The binder covers a patch of β-strands and neighboring loops on a type II toxin-antitoxin RelE/ParE family toxin from Nitratireductor. The patch has a hydrophobic center built around a tryptophan, with acidic residues along its rim. The binder is a helical, 71-residue minibinder that meets it with its first two helices.

Target sequence: MALKVKFESADEFKLAWADYGLSEDALSLLKRNIARNPVIGKASKNDPQIRRCRFRQHVVAYTVLDTNLDKGEVVIWLLNVTPAQEPQSALGRWSRRALAGAAWVMRFRRGDLPGDDDDE

Starting binder sequence: QSYPAAFRNSALIQTLIAIRNNPEYEGIGFDQLNEIAREVRARLAENPDVTSEKEVKDLVEEVMAEVLARQ

Modelled complex:
Amino acid sequence: MALKVKFESADEFKLAWADYGLSEDALSLLKRNIARNPVIGKASKNDPQIRRCRFRQHVVAYTVLDTNLDKGEVVIWLLNVTPAQEPQSALGRWSRRALAGAAWVMRFRRGDLPGDDDDE
Amino acid sequence: QSYPAAFRNSALIQTLIAIRNNPEYEGIGFDQLNEIAREVRARLAENPDVTSEKEVKDLVEEVMAEVLARQ
Repeated sequence: MALKVKFESADEFKLAWADYGLSEDALSLLKRNIARNPVIGKASKNDPQIRRCRFRQHVVAYTVLDTNLDKGEVVIWLLNVTPAQEPQSALGRWSRRALAGAAWVMRFRRGDLPGDDDDE
Repeated sequence: QSYPAAFRNSALIQTLIAIRNNPEYEGIGFDQLNEIAREVRARLAENPDVTSEKEVKDLVEEVMAEVLARQ
């Protein structure tokens, strides 16, 4: 008997997906890839229930919920989307983000923005 | 700080997964889990002193009880 695979999305996933401009067609492809092989994403050592798989220029975090297995269902809970080009260290990630923010504040606010932007 | 926020978000998500997997809470739907997450994130934003996994778990359970009581 084939298991039914259902998808649920956290609010954070929906917001990030839309914020990165990823389409509904892209979401359908992602879902098909995960449904075909729910363990395609790698489990983290620190969060073994969370799997991460690469999708285009991003990494999708999800978990496989089997609490309805007695009803023949597996639920894939899509949790978040982050950029795939991560530095090898946490410092590198923070430095890249900080530099992009600083450059944006210094250059584009004076030329291209309608007003001030809140920056730390 | 964004550093503690990432840690707290990880602890929140792990706790919500554990709740979803617990048969005792089989009546909690994904809309309710999203509501719990939104409220916990709001409270964490107002309370930067919450820094441990246990504190996040306790907050999630408190919010869960409030959400279920409104149902």

All structures and effects on binding here are computed, not measured. Every edit is made to the binder, and each trial builds on the current lead, initially the starting design.

## Trial 1

Ala6→Lys, Arg43→Lys and Lys57→Arg change one residue in each helix, none in steady contact with the target. The binder bearing them is predicted to perform like the current lead, so they are not kept. The new side chains also stay clear of the target, which probably explains the tie.

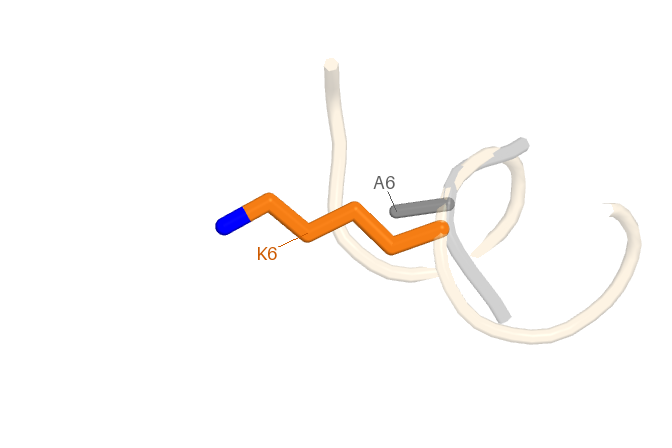
Ala6→Lys, with the old side chain gray and the new one orange; target residues, blue in close-ups, are too distant to appear here. Each close-up shows one of several predicted models, with close polar atoms joined by dashes; only those that persist from model to model count as bonds in the text.

## Trial 2

Leu16→Lys replaces a helix 1 contact with target Trp77. Asn34→Ser shortens a helix 2 residue that touches target Ala10 and Asp11 and hydrogen-bonds to the latter's backbone. The pair likely disfavors complex formation strongly and is dropped. No reliable binding arrangement emerges; a charge beside the tryptophan, a lost hydrogen bond, or both could be responsible.

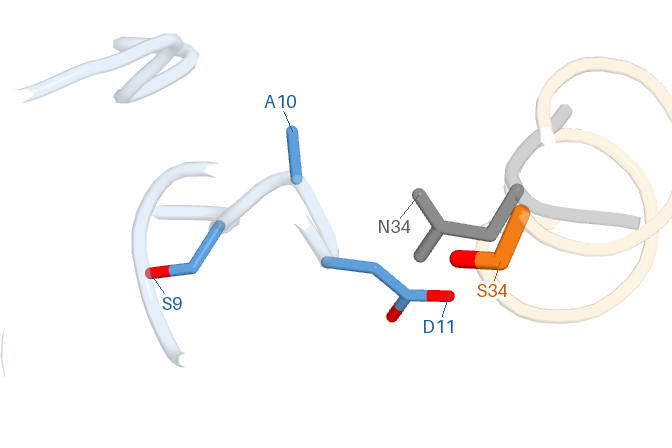
Asn34→Ser, overlaid on the lead's pose near target Ser9, Ala10 and Asp11.

## Trial 3

Ser2→Phe alters a residue with no steady target contact, and Asn21→Leu one that rests against target Thr67. With both in place, predicted binding falls sharply, and the lead stands. The variant's placement is uncertain, and the modest original contacts do not explain so large a loss.

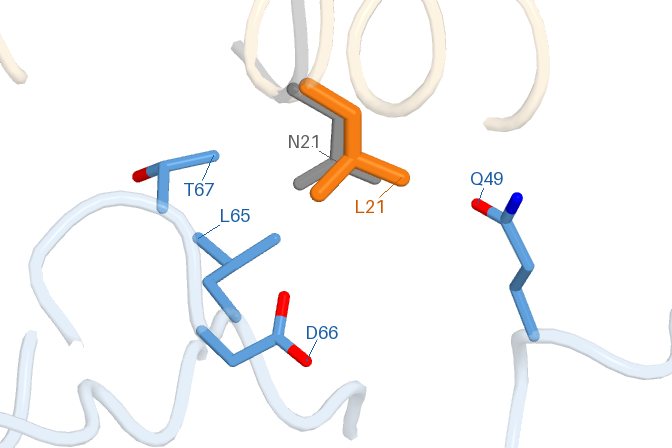
Asn21→Leu, overlaid near target Gln49, Leu65, Asp66 and Thr67.

## Trial 4

Ser2→Glu, away from the interface, accompanies Phe30→Ser, which removes a helix 2 ring lying against target Glu8, Leu65, Val75 and Trp77. These edits greatly weaken modelled binding and are discarded. The complex is poorly defined, plausibly because serine is too small and polar to cover that largely hydrophobic surface.

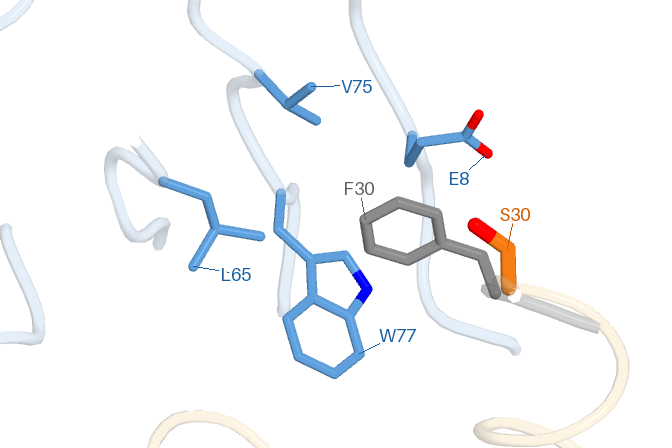
Phe30→Ser, overlaid near target Glu8, Leu65, Val75 and Trp77.

## Trial 5

Phe30→Trp, Leu33→Phe and Asn34→Gln enlarge three helix 2 residues. The first two originally touch target Trp77, and the third meets target Ala10 and Asp11. Together they make for a much worse predicted binder, so the lead is unchanged. No dependable pose forms. Crowding is a reasonable guess, though no single edit can be blamed.

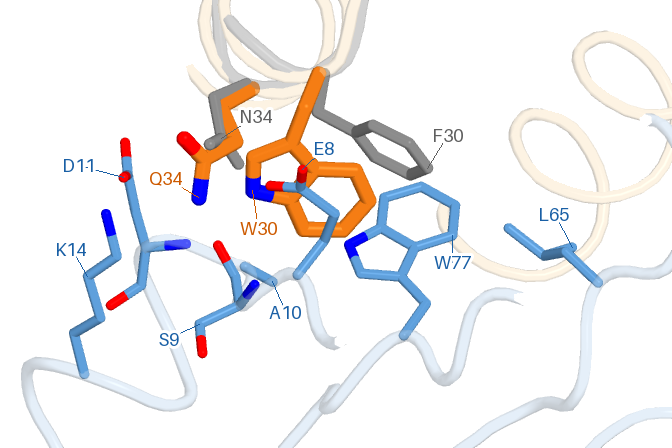
Phe30→Trp and Asn34→Gln, overlaid near target Glu8, Ala10, Asp11, Leu65 and Trp77.

## Trial 6

Tyr3→Phe, Ile17→Phe and Leu33→Ile come together. Binder Tyr3 has no steady partner, Ile17 in helix 1 sits against target Gln49, Thr63 and Trp77, and binder Leu33 shares that tryptophan. The model says the set severely weakens the interface, and it is rejected. The binder finds no clear seat, perhaps because a rigid ring and altered branching fit poorly around the tryptophan.

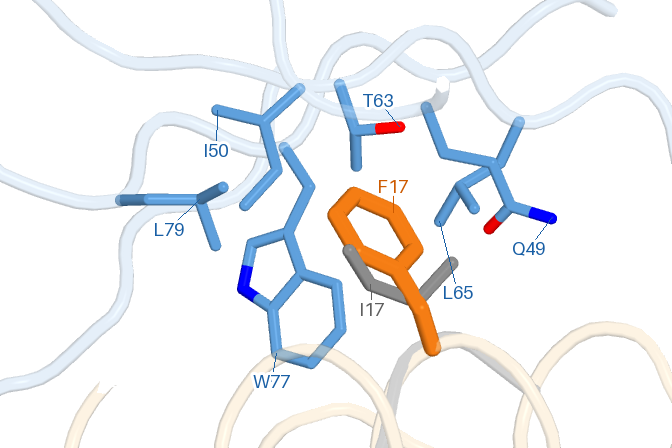
Ile17→Phe, overlaid near target Gln49, Thr63 and Trp77.

## Trial 7

Ile17→Lys puts a charge where isoleucine meets target Gln49, Thr63 and Trp77, while Arg41→Thr removes a helix 2 salt bridge to target Glu12. This binder underperforms the current lead in prediction and is set aside. Its pose is unresolved, and the cost of losing the salt bridge cannot be separated from the lysine's effect.

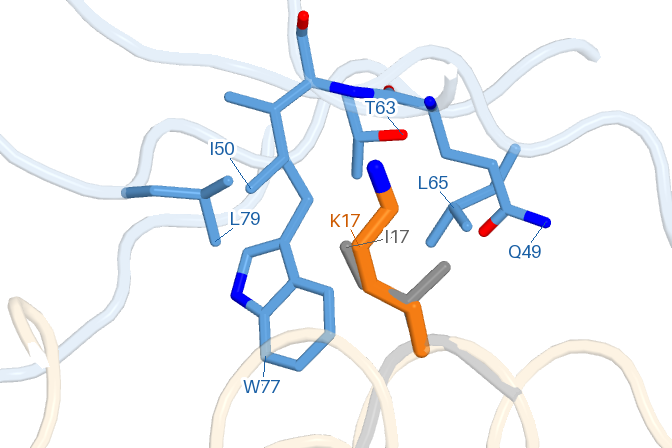
Ile17→Lys, overlaid near target Gln49, Thr63, Leu65 and Trp77.

## Trial 8

Tyr3→Val changes a noncontacting residue, while Ile17→Asn and Leu33→Met replace two neighbors of target Trp77. The combination likely disfavors complex formation by a wide margin and is not kept. New contacts cannot be assigned, but short, polar asparagine may give up isoleucine's packing without reaching replacement partners.

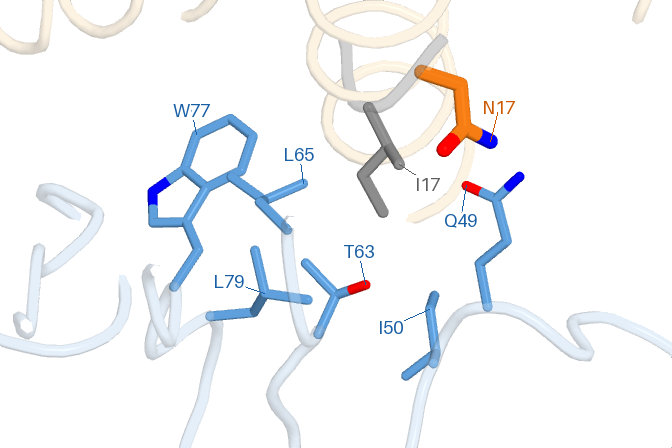
Ile17→Asn, overlaid near target Gln49, Thr63 and Trp77.

## Trial 9

Arg20→Leu changes a helix 1 residue leaning on target Leu65, and Phe30→Gln replaces the ring over target Glu8, Leu65, Val75 and Trp77. With these edits, computed binding drops steeply, and the lead holds. No trustworthy arrangement appears. A polar amide may suit the hydrophobic patch poorly, although losing the arginine could also matter.

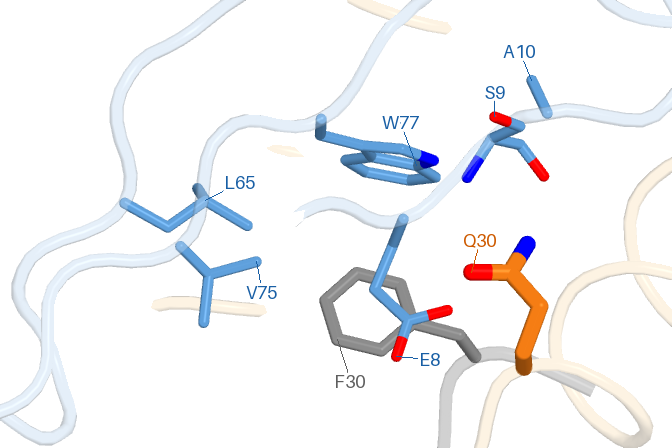
Phe30→Gln, overlaid near target Glu8, Leu65, Val75 and Trp77.

## Trial 10

The edits are Gln14→Lys, Ile17→Lys and Ala37→Tyr. In helix 1, Gln14 hydrogen-bonds to target Asp47, and Ile17 touches target Gln49, Thr63 and Trp77; Ala37 in helix 2 has no steady contact. The set strengthens predicted binding and becomes the current lead.

The pose shifts. Binder Lys14 rests against target Gln49, while binder Lys17 lies along target Leu65 and hydrogen-bonds to target Gln49, Thr63 and the Val64 backbone. Binder Tyr37 covers target Ala10, Trp77 and Leu79. Binder Asn9 and Ser10 gain contacts with the target loop from Asp47 to Ile50, while binder Asn34 lets go of target Asp11.

Lysine's reach and tyrosine's broad ring plausibly supply polar anchoring and hydrophobic cover. Lys17 also appears in the weaker trial 7 variant, so any benefit may depend on its companions.

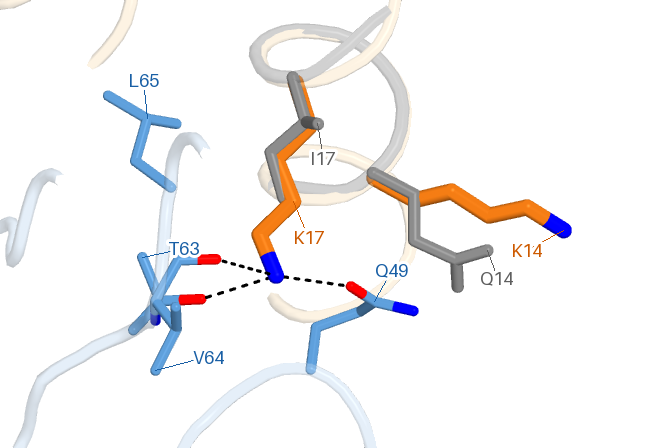
Ile17→Lys and Gln14→Lys near target Gln49, Thr63, Val64 and Leu65, with the old binder overlaid on the new pose.

## Trial 11

Tyr3→Leu replaces a residue now touching target Asn46, and Phe30→Asn one touching target Glu8, Leu65 and Val75. They make for a far worse binder in the model and are dropped. Binder Leu3 has no steady contact, and Asn30 keeps only target Glu8, suggesting that lost hydrophobic cover contributes.

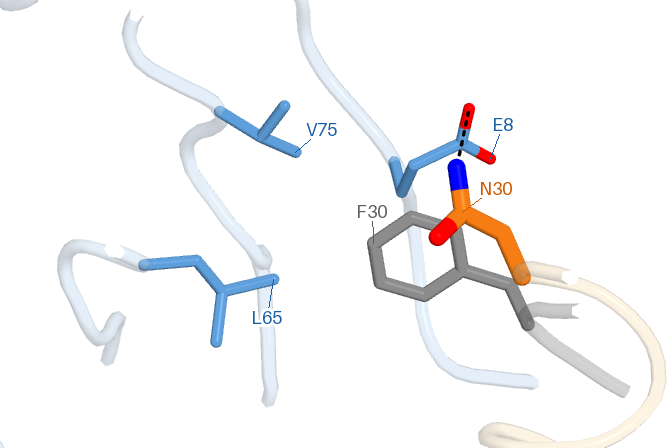
Phe30→Asn beside target Glu8, Leu65 and Val75.

## Trial 12

Thr15→Gln alters a noncontacting helix 1 position, and Phe30→Met exchanges the ring against target Glu8, Leu65 and Val75 for a flexible chain. The model says the pair strengthens the interface, and both edits join the current lead.

Binder Met30 keeps target Glu8 and Leu65 and trades Val75 for Trp77. Binder Arg20 gains a salt bridge to target Asp66, and binder Asn34 now lies against target Trp77, though binder Asn9 loses target Ile50. Methionine may mold better to this surface. Binder Gln15 makes no steady contact, but an indirect contribution remains possible.

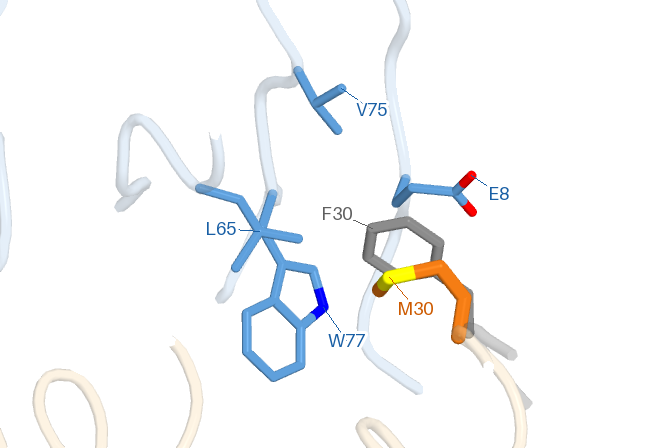
Phe30→Met beside target Glu8, Leu65, Val75 and Trp77.

## Trial 13

Ala6→Lys and Asn21→Arg change helix 1 residues that only graze the target, the first at Asn46 and Asp47, the second at Asp66. With both in place, predicted binding rises, and they are carried forward. Binder Lys6 still just brushes the same loop, and Arg21 has no steady partner, so contacts do not explain the gain. Longer-range attraction to the acidic rim is one possibility.

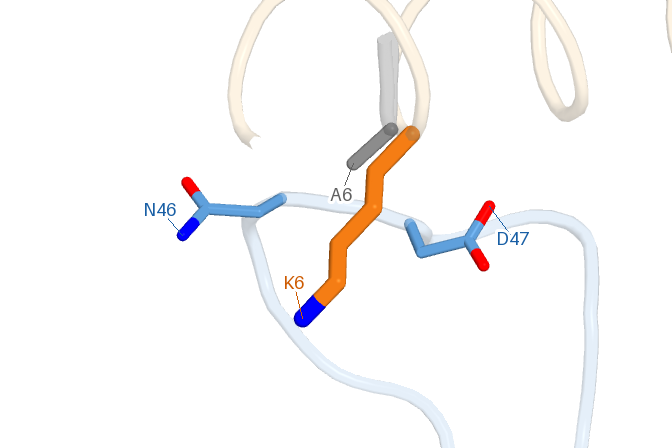
Ala6→Lys beside target Asn46 and Asp47.

## Trial 14

Tyr3→Pro removes a glancing contact with target Asn46, and Arg41→Ser removes the salt bridge to target Glu12. The resulting binder is expected to perform about like the current lead, which stays. Neither new residue engages the target, and binder Ile13 and Asn34 lose packing against target Trp77. The salt bridge appears dispensable in this setting.

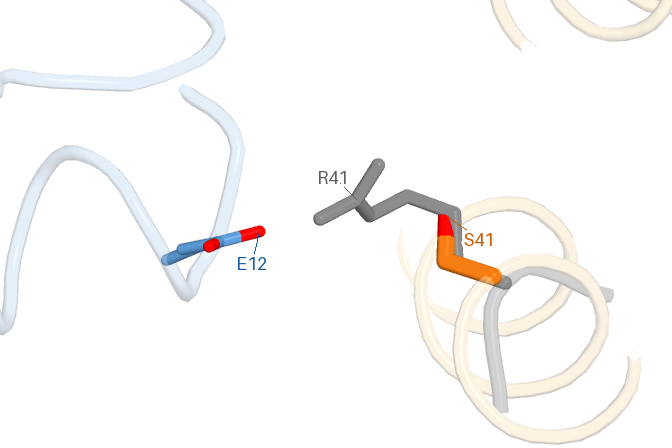
Arg41→Ser beside target Glu12.

## Trial 15

Phe7→Met changes a helix 1 residue skimming target Asn46, and Met30→Val shortens the chain spanning target Glu8, Leu65 and Trp77. The pair likely disfavors complex formation heavily and is discarded. Binder Met7 settles against target Asn46 and binder Leu33 gains target Leu65, but binder Val30 retains only target Glu8. Valine probably lacks the reach to cover the hydrophobic center.

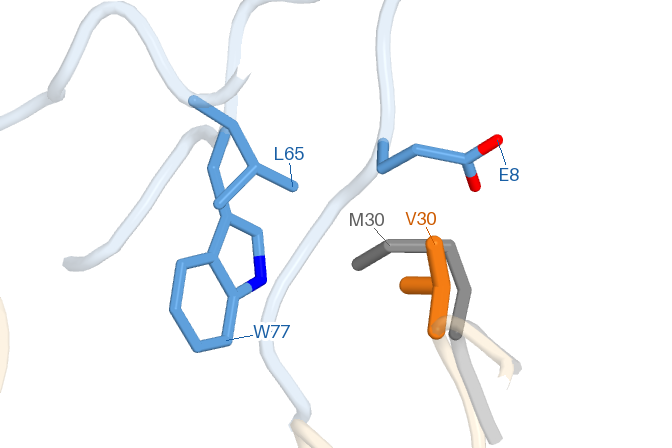
Met30→Val beside target Glu8, Leu65 and Trp77.

## Trial 16

Leu16→Tyr, Met30→Leu and Asn34→Gln all replace residues touching target Trp77. Binder Asn34 also hydrogen-bonds to that tryptophan and to the backbone of target Ser9. The edits greatly weaken computed binding, and the lead remains. The binder cannot be placed reliably, perhaps because reshaping so much around the tryptophan disturbs both packing and hydrogen bonding.

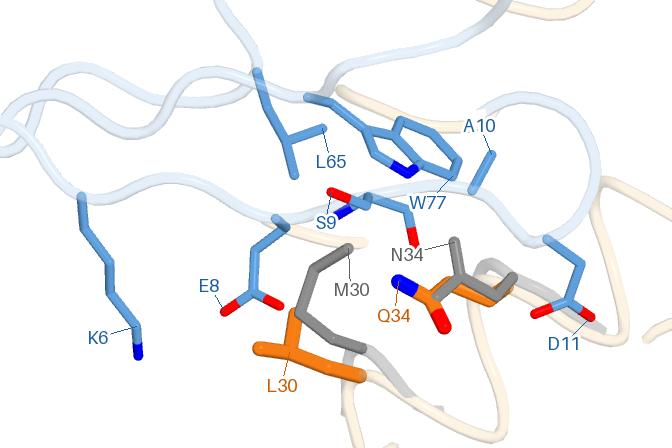
Met30→Leu and Asn34→Gln, overlaid near target Glu8, Ser9, Leu65 and Trp77.

## Trial 17

Lys6→Asn removes a charge at the fringe of target Asn46 and Asp47, and Met30→Leu changes the contact with target Glu8, Leu65 and Trp77. These make for a much poorer predicted binder and are not adopted. Binder Asn6 touches target Asp47, while binder Leu30 reaches only target Glu8. Hydrophobicity alone seems insufficient at position 30, although the lost charge may share the blame.

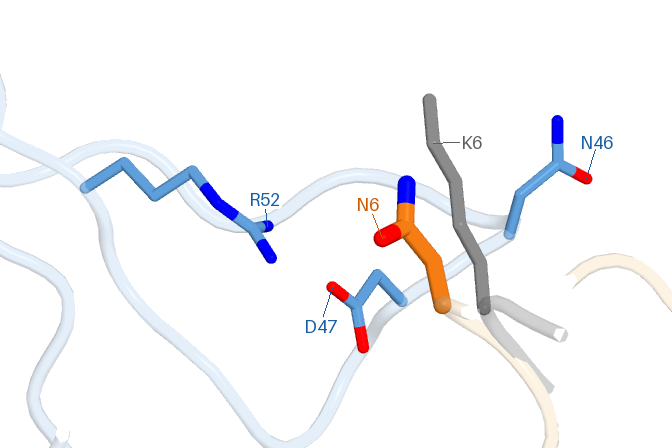
Lys6→Asn beside target Asn46, Asp47 and Arg52.

## Trial 18

Arg38→Phe and Arg41→Ile replace the helix 2 salt bridges to target Asp11 and Glu12, respectively. The model says they weaken the interface drastically, so neither is kept. No well-defined complex results. Since trial 14 tolerates serine at position 41, the likelier causes are losing Arg38, losing both bridges, or setting hydrophobic groups against acidic ones.

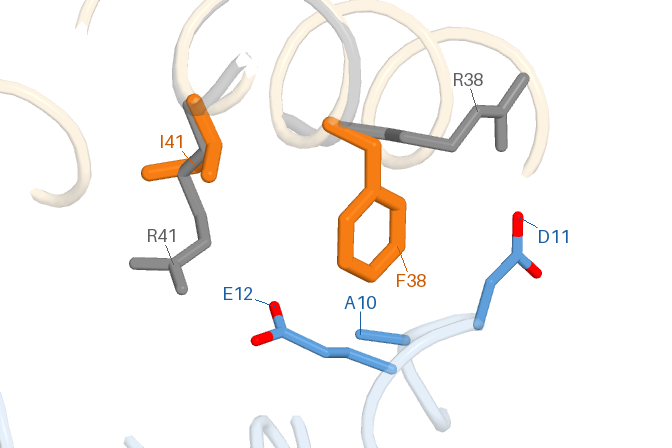
Arg38→Phe and Arg41→Ile, overlaid near target Ala10, Asp11 and Glu12.

## What the predictions favor

The best design is the trial 13 lead, predicted to bind far better than the start. It carries Ala6→Lys, Gln14→Lys, Thr15→Gln, Ile17→Lys, Asn21→Arg, Phe30→Met and Ala37→Tyr.

Final binder sequence: QSYPAKFRNSALIKQLKAIRRNPEYEGIGMDQLNEIYREVRARLAENPDVTSEKEVKDLVEEVMAEVLARQ

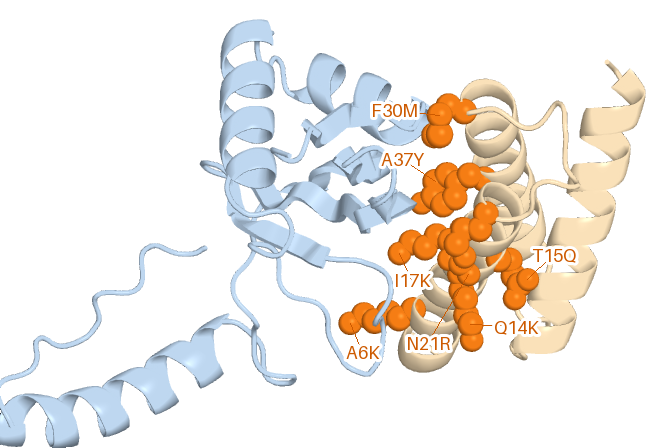
The final complex, with the target pale blue, the binder pale orange and side chains that differ from the start as orange spheres.

The predictions favor hydrophobic cover around target Trp77, supplied by binder Ile13, Leu16, Met30 and Tyr37. Position 30 appears to need a nonpolar side chain that reaches target Leu65, as methionine and phenylalanine do.

Around this center, they favor hydrogen bonds: binder Ser10 to target Asp47 and Gln49, the long binder Lys17 to target Gln49, Thr63 and Val64, and the compact binder Asn34 to target Ser9 and Trp77. Positive charge suits the rim, where binder Arg20, Arg38 and Arg41 pair with target Asp66, Asp11 and Glu12, respectively, though the last bridge seems optional.

They argue against polar, shorter branched or oversized residues at binder position 30, replacing Leu16 or Asn34, phenylalanine or asparagine at 17, and making both 38 and 41 hydrophobic. Every trial combines edits, so these preferences for individual positions remain inferences.